Target, an SCP2 domain-containing protein from Anaerolinea: MQVQSEKFWRVEEIMQEPEKNQITQILLQAFQPEKAGGIKAVIQVELSGMNGGNYYLRIENGHLEGGEGRVEKPHLTLVSDMQTLMDILQKKSDPMNAFFQGRLQVKGDMGLAMKLIQVFKNPWS

Starting nanobody, numbered sequentially along the chain: QVQLQESGGGLVQAGGSLRLSCAASGRTSSNPVRGWFRQAPGTEREFVAAIHSLDEITYYADSVKGRFTISIDKAKNTVYLQMNSLKPEDTAVYYCAATGPISDGDYKAYWGQGTQVTVSS

Modelled complex:
């Protein structure tokens, strides 16, 4: 039985043919448990274009779980291309800029979406 | 479907204050996020502040945090931007923005026409 070690992904590696769960690992590394208090939610992330995919996040009690796939009734769905997600995580693009410019779609609980902005930091800094 | 009208811009000395207003009319029943953006000549439009209309959670750009305050008067369907300790770098056309639904819980941005703020040194 092979135990997978945690990998630290560079942005260039993500933009290629990603391995399974690397988006989830990046989001886990970005996650700030101390800022997620009071959040209990399931978030669907849909990344369009080449090397995209569907990912889910579950936040509860300051913990983040995630994986590949779709969930039936997410509280929030975030839709963007991979570059927009990476730009937001790297703090190269403000998520409010991305949303109002149409590069990030938000479906569902907009209040939750605004709370999430401060829950994730730049995972490469 | 929603129309946004900014007011309150003008000329002010550095260190001064202004309050911008953004009145919404037309189809206003589902605008969960209201915000302010600004654009200086030769730059891209940049985010300034946002407020969730129901629970009033706010979010600010780092460059204005502590100096600007966004608020909403739900009865008047009007959003305000209180700008204190103004600097020449705050000179820009300020645009208000609102989200409105398009389908299936999806949203799009609506923009006002803009109001000029000029901060002289």
């Amino acid at each position: 039985m092979q135990v997978q070690s945690e990998k630290f992904w560079r942005v260039e590696e993500i933009m290629q043919e990603p391995e399974k769960n690397q988006i989830t690992q990046i989001l886990l590394q970005a996650f700030q448990p101390e800022k997620a208090g009071g959040i209990k939610a399931v978030i669907q992330v849909e990344l369009s274009g080449m090397n995209g995919g569907n990912y889910y996040l579950r936040i509860e009690n300051g913990h983040l779980e995630g994986g590949e796939g779709r969930v039936e009734k997410p509280h929030l769905t975030l839709v963007s291309d991979m570059q927009t997600l990476m730009d937001i995580l790297q703090k190269k693009s403000d998520p409010m800029n991305a949303f109002f410019q149409g590069r990030l779609q938000v479906k569902g609980d907009m209040g939750l979406a605004m709370k999430l902005i401060q829950v994730f930091k730049n995972p490469w800094s | 479907q929603v129309q946004l009208q900014e007011s309150g811009g003008g000329l002010v000395q550095a260190g001064g204050s202004l309050r911008l207003s953004c009145a919404a009319s037309g189809r206003t029943s589902s605008n969960p996020v209201r915000g302010w953006f600004r654009q200086a000549p030769g730059t891209e439009r940049e985010f300034v502040a946002a407020i969730h209309s129901l629970d009033e959670i706010t979010y600010y750009a780092d460059s204005v945090k502590g100096r600007f305050t966004i608020s909403i008067d739900k009865a008047k369907n009007t959003v305000y931007l209180q700008m204190n300790s103004l600097k020449p770098e705050d000179t820009a056309v300020y645009y208000c923005a609102a989200t409105g639904p398009i389908s299936d819980g999806d949203y799009k941005a609506y923009w006002g026409q803009g109001t000029q703020v000029t901060v002289s040194s």

All structures and outcomes here are computed predictions, not measurements.

## Trial 1

Problem: What do Val33Phe in the binder's CDR1 and Asp55Leu in CDR2 do?

Solution: They bring a large predicted loss. Phe33 trades target Phe100 for Phe99, while Leu55 only grazes target Gly111. The binder shifts and loses a hydrogen bond to target Asn97, suggesting the ring is too bulky here.

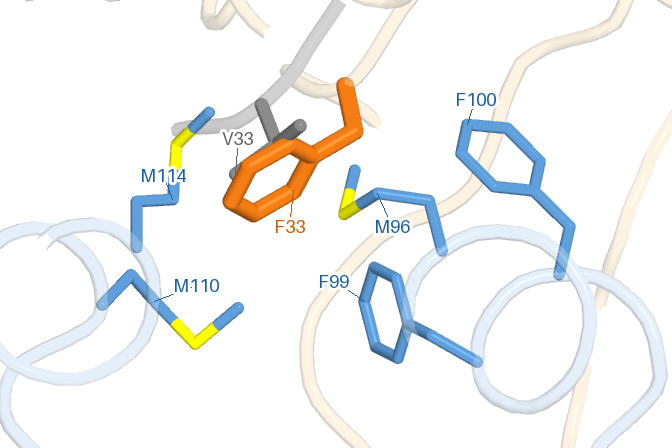
Val33Phe near target Phe99, Phe100 and Met110, with the old side chain gray, the new orange and the target blue. Only one of the repeated predictions is pictured each time, with dashes for its possible hydrogen bonds; the text goes by what most predictions agree on, which may be fewer bonds.

## Trial 2

Problem: How do Asn31Asp in CDR1 and Pro101Tyr in CDR3 fare?

Solution: Predicted binding is improved, and this becomes the reference. Asp31 gains a hydrogen bond to the backbone of target Met110, despite the like charge of target Asp109 nearby. Tyr101 makes no lasting contact, and the credit cannot be assigned.

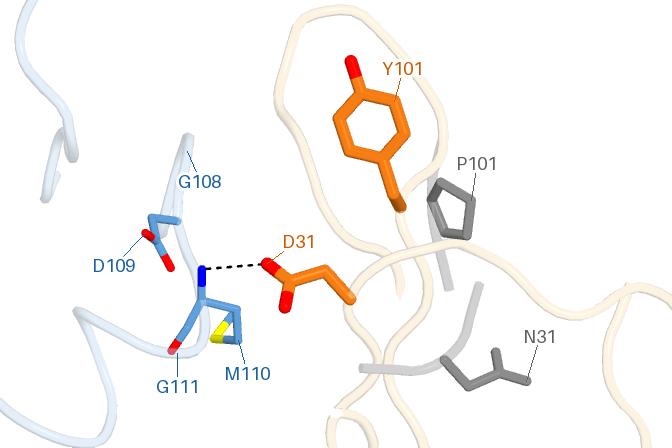
Asn31Asp and Pro101Tyr near target Asp109 and Met110, with the old binder overlaid on the new pose.

## Trial 3

Problem: What follows from Val33Ile with His52Asp in CDR2?

Solution: The pair is predicted to impair binding severely. Ile33 loses target Phe100. His52 lay against target Met110, Gly111 and Met114, a largely nonpolar helical surface that the short, charged Asp52 hardly reaches and probably suits poorly.

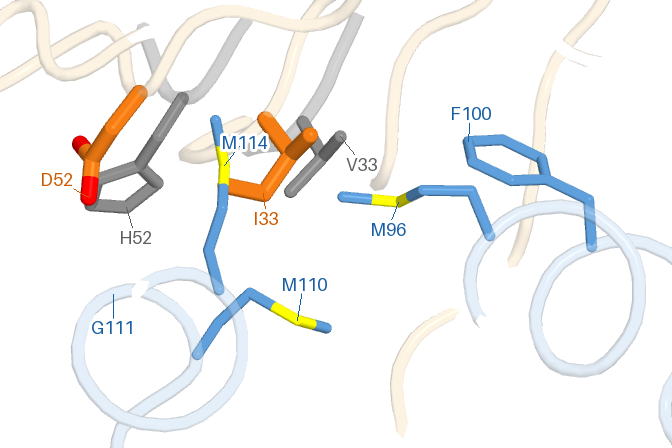
Val33Ile and His52Asp near target Met110, Gly111 and Met114.

## Trial 4

Problem: How does the binder respond to Val33Trp with Gly105Asp in CDR3?

Solution: It comes out far behind in the prediction. Trp33 loses target Phe100, and binder His52 leaves target Gly111 and Met114, perhaps through crowding. Asp105 only brushes target Lys107, forming no salt bridge.

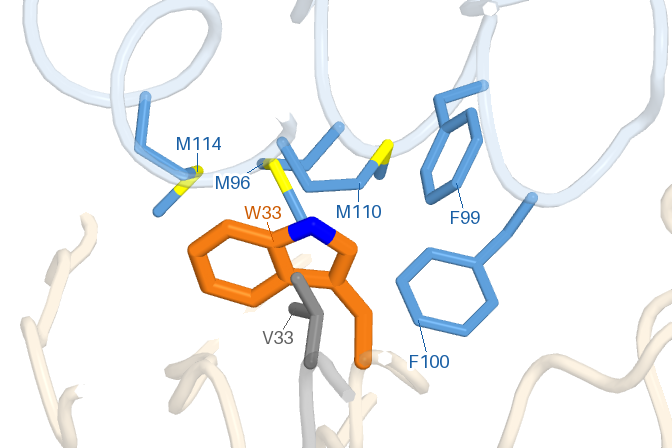
Val33Trp near target Phe100, Met110 and Met114.

## Trial 5

Problem: What happens with the reversion Asp31Asn plus Thr99Ala in CDR3?

Solution: Predicted binding is essentially unchanged, and the reference stays. Asn31 gives up both the hydrogen bond and the nearby like charge, which may offset each other. Ala99 meets target Phe99 and Phe100, as threonine did.

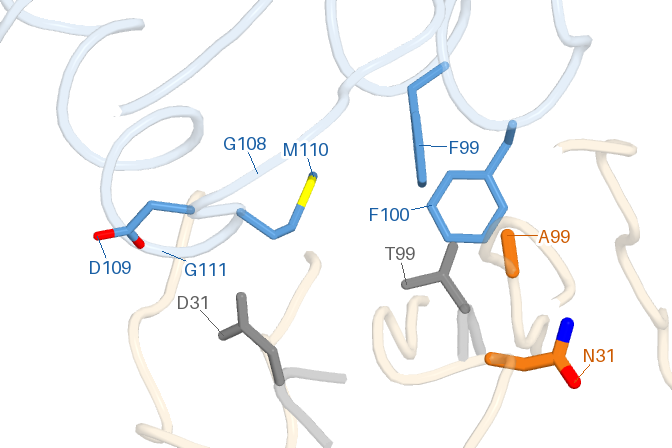
Thr99Ala and Asp31Asn near target Phe99, Phe100 and Asp109.

## Trial 6

Problem: What comes of Ala50Arg and Ile51Leu in CDR2?

Solution: They are expected to reduce affinity sharply. Arg50 gains a salt bridge to target Asp94, but binder Phe47 loses target Met96 and its hydrogen bond to Asn97. The long arginine may disturb the surrounding fit. Leu51 loses a faint contact with target Met114.

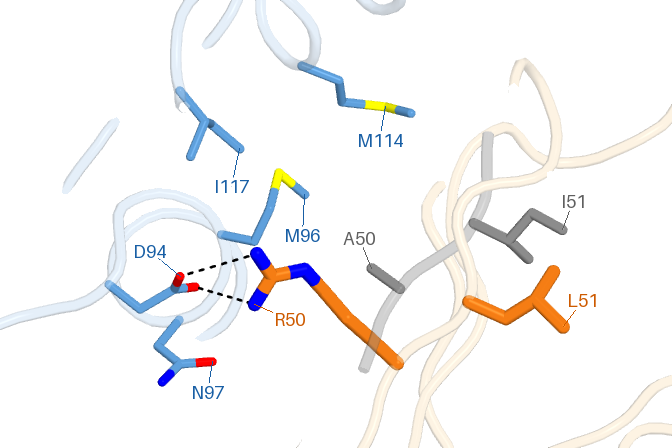
Ala50Arg and Ile51Leu near target Asp94, Met96 and Met114.

## Trial 7

Problem: How do Asp31Glu and Tyr59Phe in CDR2 affect the design?

Solution: The result is a predicted loss. Phe59 still rests on target Met96 and Ile117 but lacks the hydroxyl that bonded to Asp94. Glu31 loses the bond to target Met110, so either missing hydrogen bond could contribute.

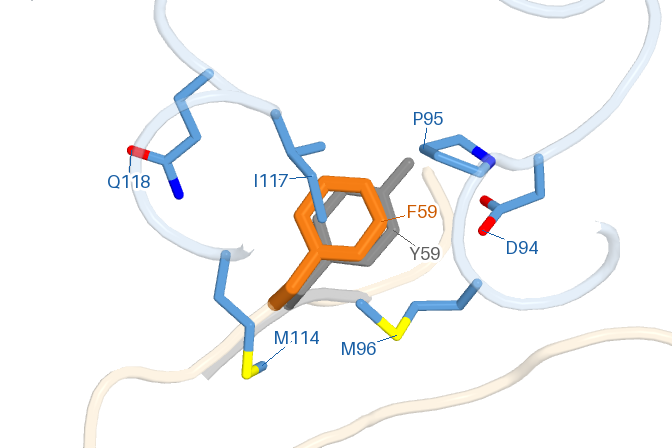
Tyr59Phe near target Asp94, Met96 and Ile117.

## Trial 8

Problem: What is the effect of Asp106Trp and Tyr107Val in CDR3?

Solution: They are expected to enhance affinity, and both enter the reference. Asp106 only skimmed target Lys107, whereas Trp106 covers the strand residues Val79, Gln105, Val106 and Lys107. Val107 keeps tyrosine's nonpolar contacts and bonds backbone to backbone with target Val106, while binder Tyr101 takes over a hydrogen bond to target Gly108. The loop seems better seated along the strand.

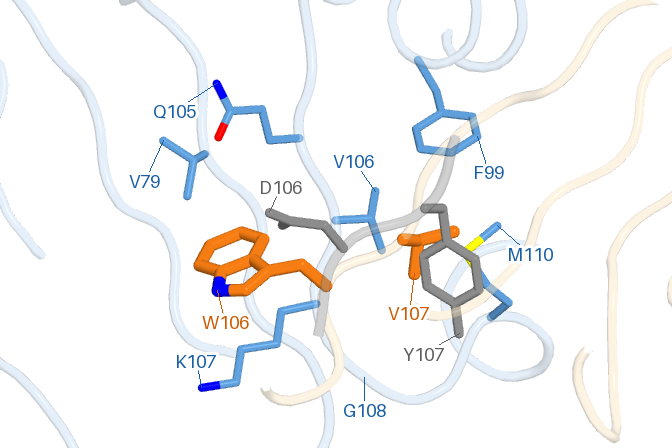
Asp106Trp and Tyr107Val near target Val79, Gln105, Val106 and Lys107.

## Trial 9

Problem: Where do Trp106Asn and Val107Ile leave the binder?

Solution: Predicted binding is reduced. Ile107 preserves valine's contacts, but the small, polar Asn106 retains only target Lys107. Lost coverage of the strands is the likelier cause.

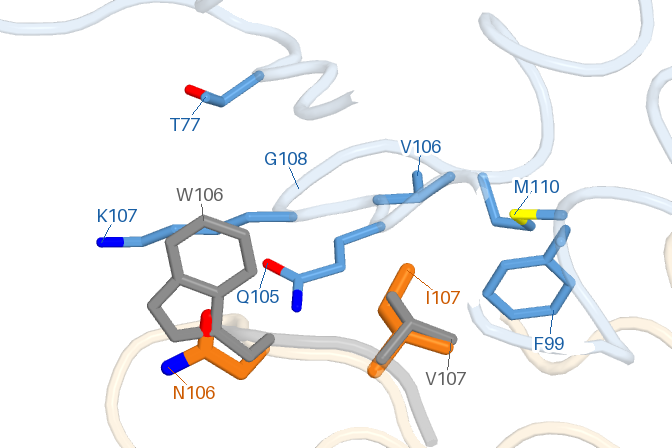
Trp106Asn and Val107Ile near target Gln105, Val106 and Lys107.

## Trial 10

Problem: What does Val33Ala do alongside Trp106Leu?

Solution: The combination is predicted to impair binding. Ala33 holds target Met110 but no longer reaches Met114, and Leu106 keeps only target Lys107. Both swaps remove nonpolar surface, so both may contribute.

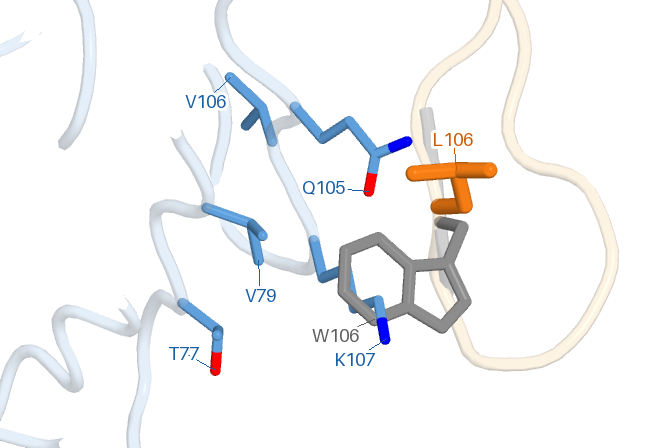
Trp106Leu near target Val79, Gln105 and Lys107.

## Trial 11

Problem: How do Ala98Ile and Thr99Trp in CDR3 compare with the reference?

Solution: They come out about level in the prediction and are not kept. Ile98 loses a slight contact with target Phe100. Trp99 meets only target Phe99, like threonine, so its extra bulk finds no new partner.

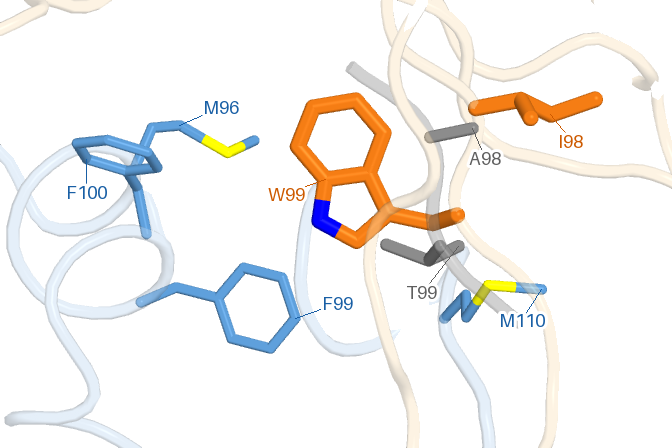
Ala98Ile and Thr99Trp near target Phe99 and Phe100.

## Trial 12

Problem: What results from Ala50Lys with Val107Asp?

Solution: The predicted loss is large. The model cannot place the binder reliably, so there are no new contacts to interpret. Ala50 sat near target Met96 and Met114, and Val107 against target Phe99, Val106 and Met110. Charges plausibly suit neither nonpolar site.

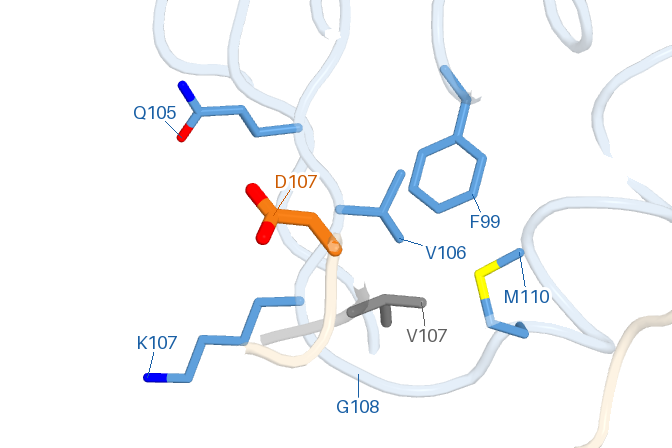
Val107Asp, overlaid on the earlier pose, near target Phe99, Val106 and Met110.

## Trial 13

Problem: What about the reversion Trp106Asp with Ala109His in CDR3?

Solution: This design falls behind in the prediction. His109 adds a hydrogen bond to the backbone of target Phe99. However, Asp106 scarcely meets the strand, and CDR3 loses its backbone bonds to target Val106 and Gly108, suggesting a looser loop.

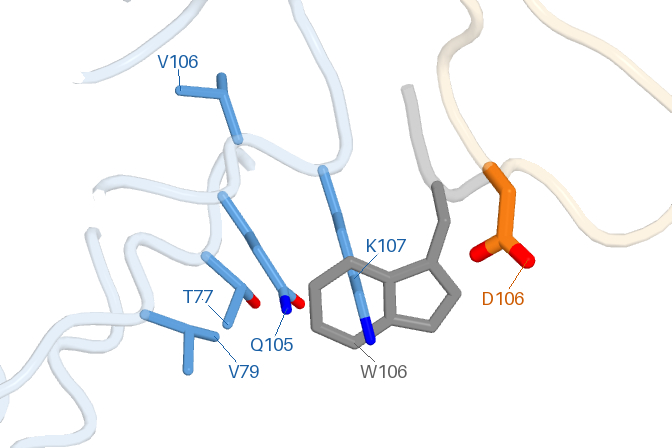
Trp106Asp near target Val79, Gln105 and Lys107.

## Trial 14

Problem: How do Ala97Lys and Tyr101Lys in CDR3 perform?

Solution: Predicted binding is greatly reduced. Lys97 touches target Phe100, as alanine did, but brings a charge to that hydrophobic spot. Lys101 loses tyrosine's hydrogen bonds to the backbone of target Gly108 and Met110. Either could be costly.

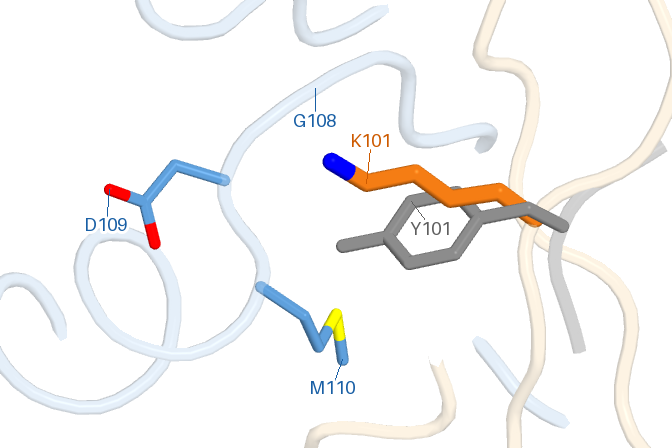
Tyr101Lys near target Gly108, Asp109 and Met110.

## Trial 15

Problem: What happens with Trp106Ile and Val107Ile?

Solution: The swaps are expected to reduce affinity. Ile107 again matches valine's contacts, while Ile106 reaches only target Lys107. Hydrophobicity alone apparently cannot replace tryptophan's broad ring.

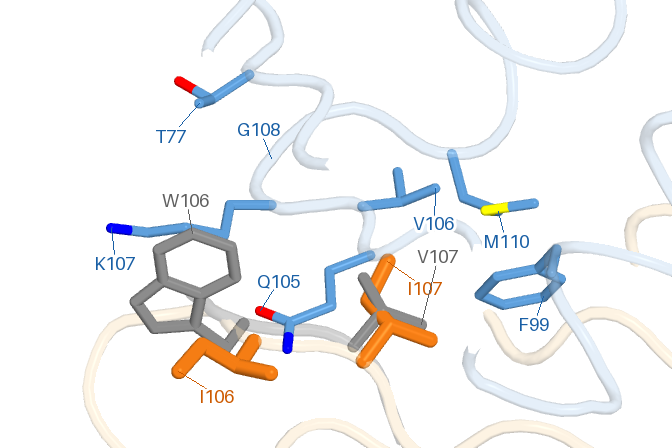
Trp106Ile and Val107Ile near target Gln105, Val106 and Lys107.

## Trial 16

Problem: What does Ile51Asn do together with Trp106Leu?

Solution: They give a predicted loss. Position 51 is marginal to target Met114 before and after. Leu106 loses target Val79 and only grazes the neighbouring strand, again pointing to the missing ring.

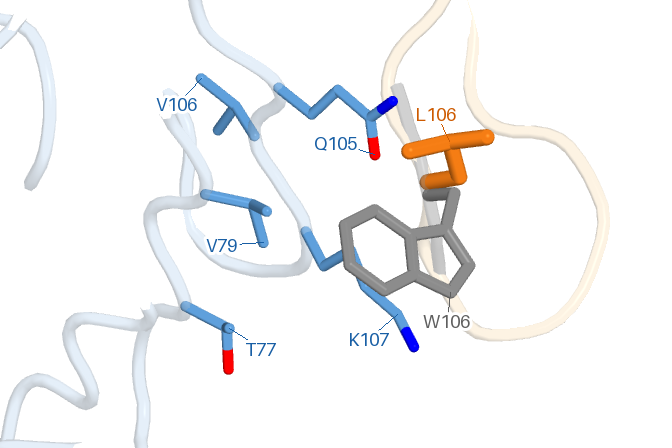
Trp106Leu near target Val79, Gln105, Val106 and Lys107.

## Trial 17

Problem: How do His52Tyr and Ala109Phe fare?

Solution: They come out ahead in the prediction and join the reference. Tyr52 retains target Gly111 and Met114, and Phe109 retains target Phe99 and Phe100, possibly covering them more fully. Binder Asp55 also gains a salt bridge to target Lys115. Neither swap can be credited alone.

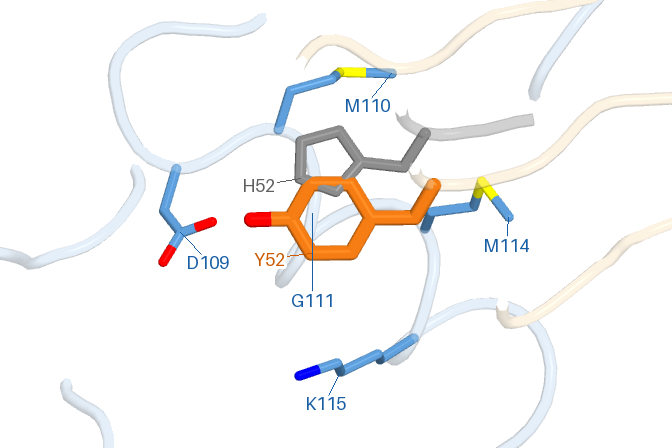
His52Tyr near target Gly111, Met114 and Lys115.

## Trial 18

Problem: What follows from Val33Ile with Trp106Ile?

Solution: They are predicted to impair binding. Ile33 keeps target Met110 and Met114, but Ile106 loses all of tryptophan's contacts, probably the main cost. The salt bridge to target Lys115 also disappears.

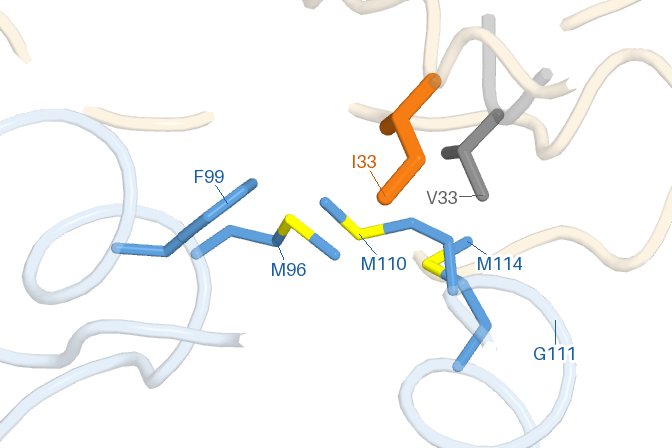
Val33Ile near target Met110 and Met114.

## What the target wants

The best design, from trial 17, carries Asn31Asp, His52Tyr, Pro101Tyr, Asp106Trp, Tyr107Val and Ala109Phe, and comes out far ahead of the start in the prediction.

Final sequence: QVQLQESGGGLVQAGGSLRLSCAASGRTSSDPVRGWFRQAPGTEREFVAAIYSLDEITYYADSVKGRFTISIDKAKNTVYLQMNSLKPEDTAVYYCAATGYISDGWVKFYWGQGTQVTVSS

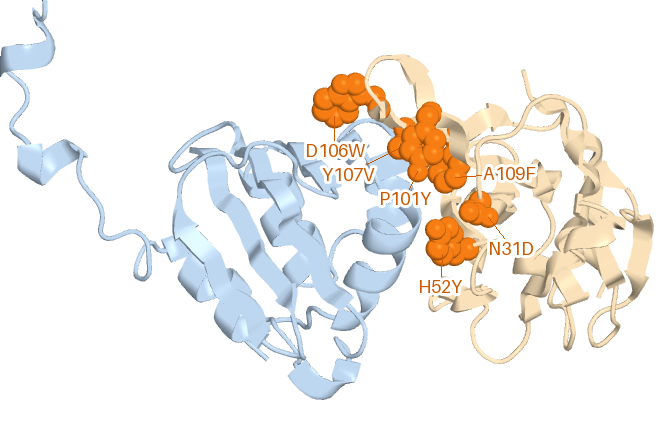
The final complex, with the target pale blue, the binder pale orange and the changed side chains as orange spheres.

The predictions favor nonpolar cover for the target's helices. Binder Val33 and Tyr52 meet target Met114, binder Val107 meets target Phe99 and Met110, and binder Phe37, Phe109 and Trp111 gather around target Phe100. Binder Phe47 and Tyr59 cover target Met96.

On the target's strands, they favor a broad ring at binder position 106. Every design replacing that tryptophan falls behind, though always with a second swap. Polar links complete the modelled interface: CDR3 backbone bonds along target residues 106 to 108, and binder Tyr59, Tyr101 and Asp55 pair with target Asp94, Gly108 and Lys115, respectively.

Binder position 99 appears tolerant of size. With the caution that all swaps come in pairs, the predictions argue against large rings at binder position 33, losing the tyrosines at 59 and 101, and placing charges at 50, 52, 97 or 107, which face largely nonpolar target surface.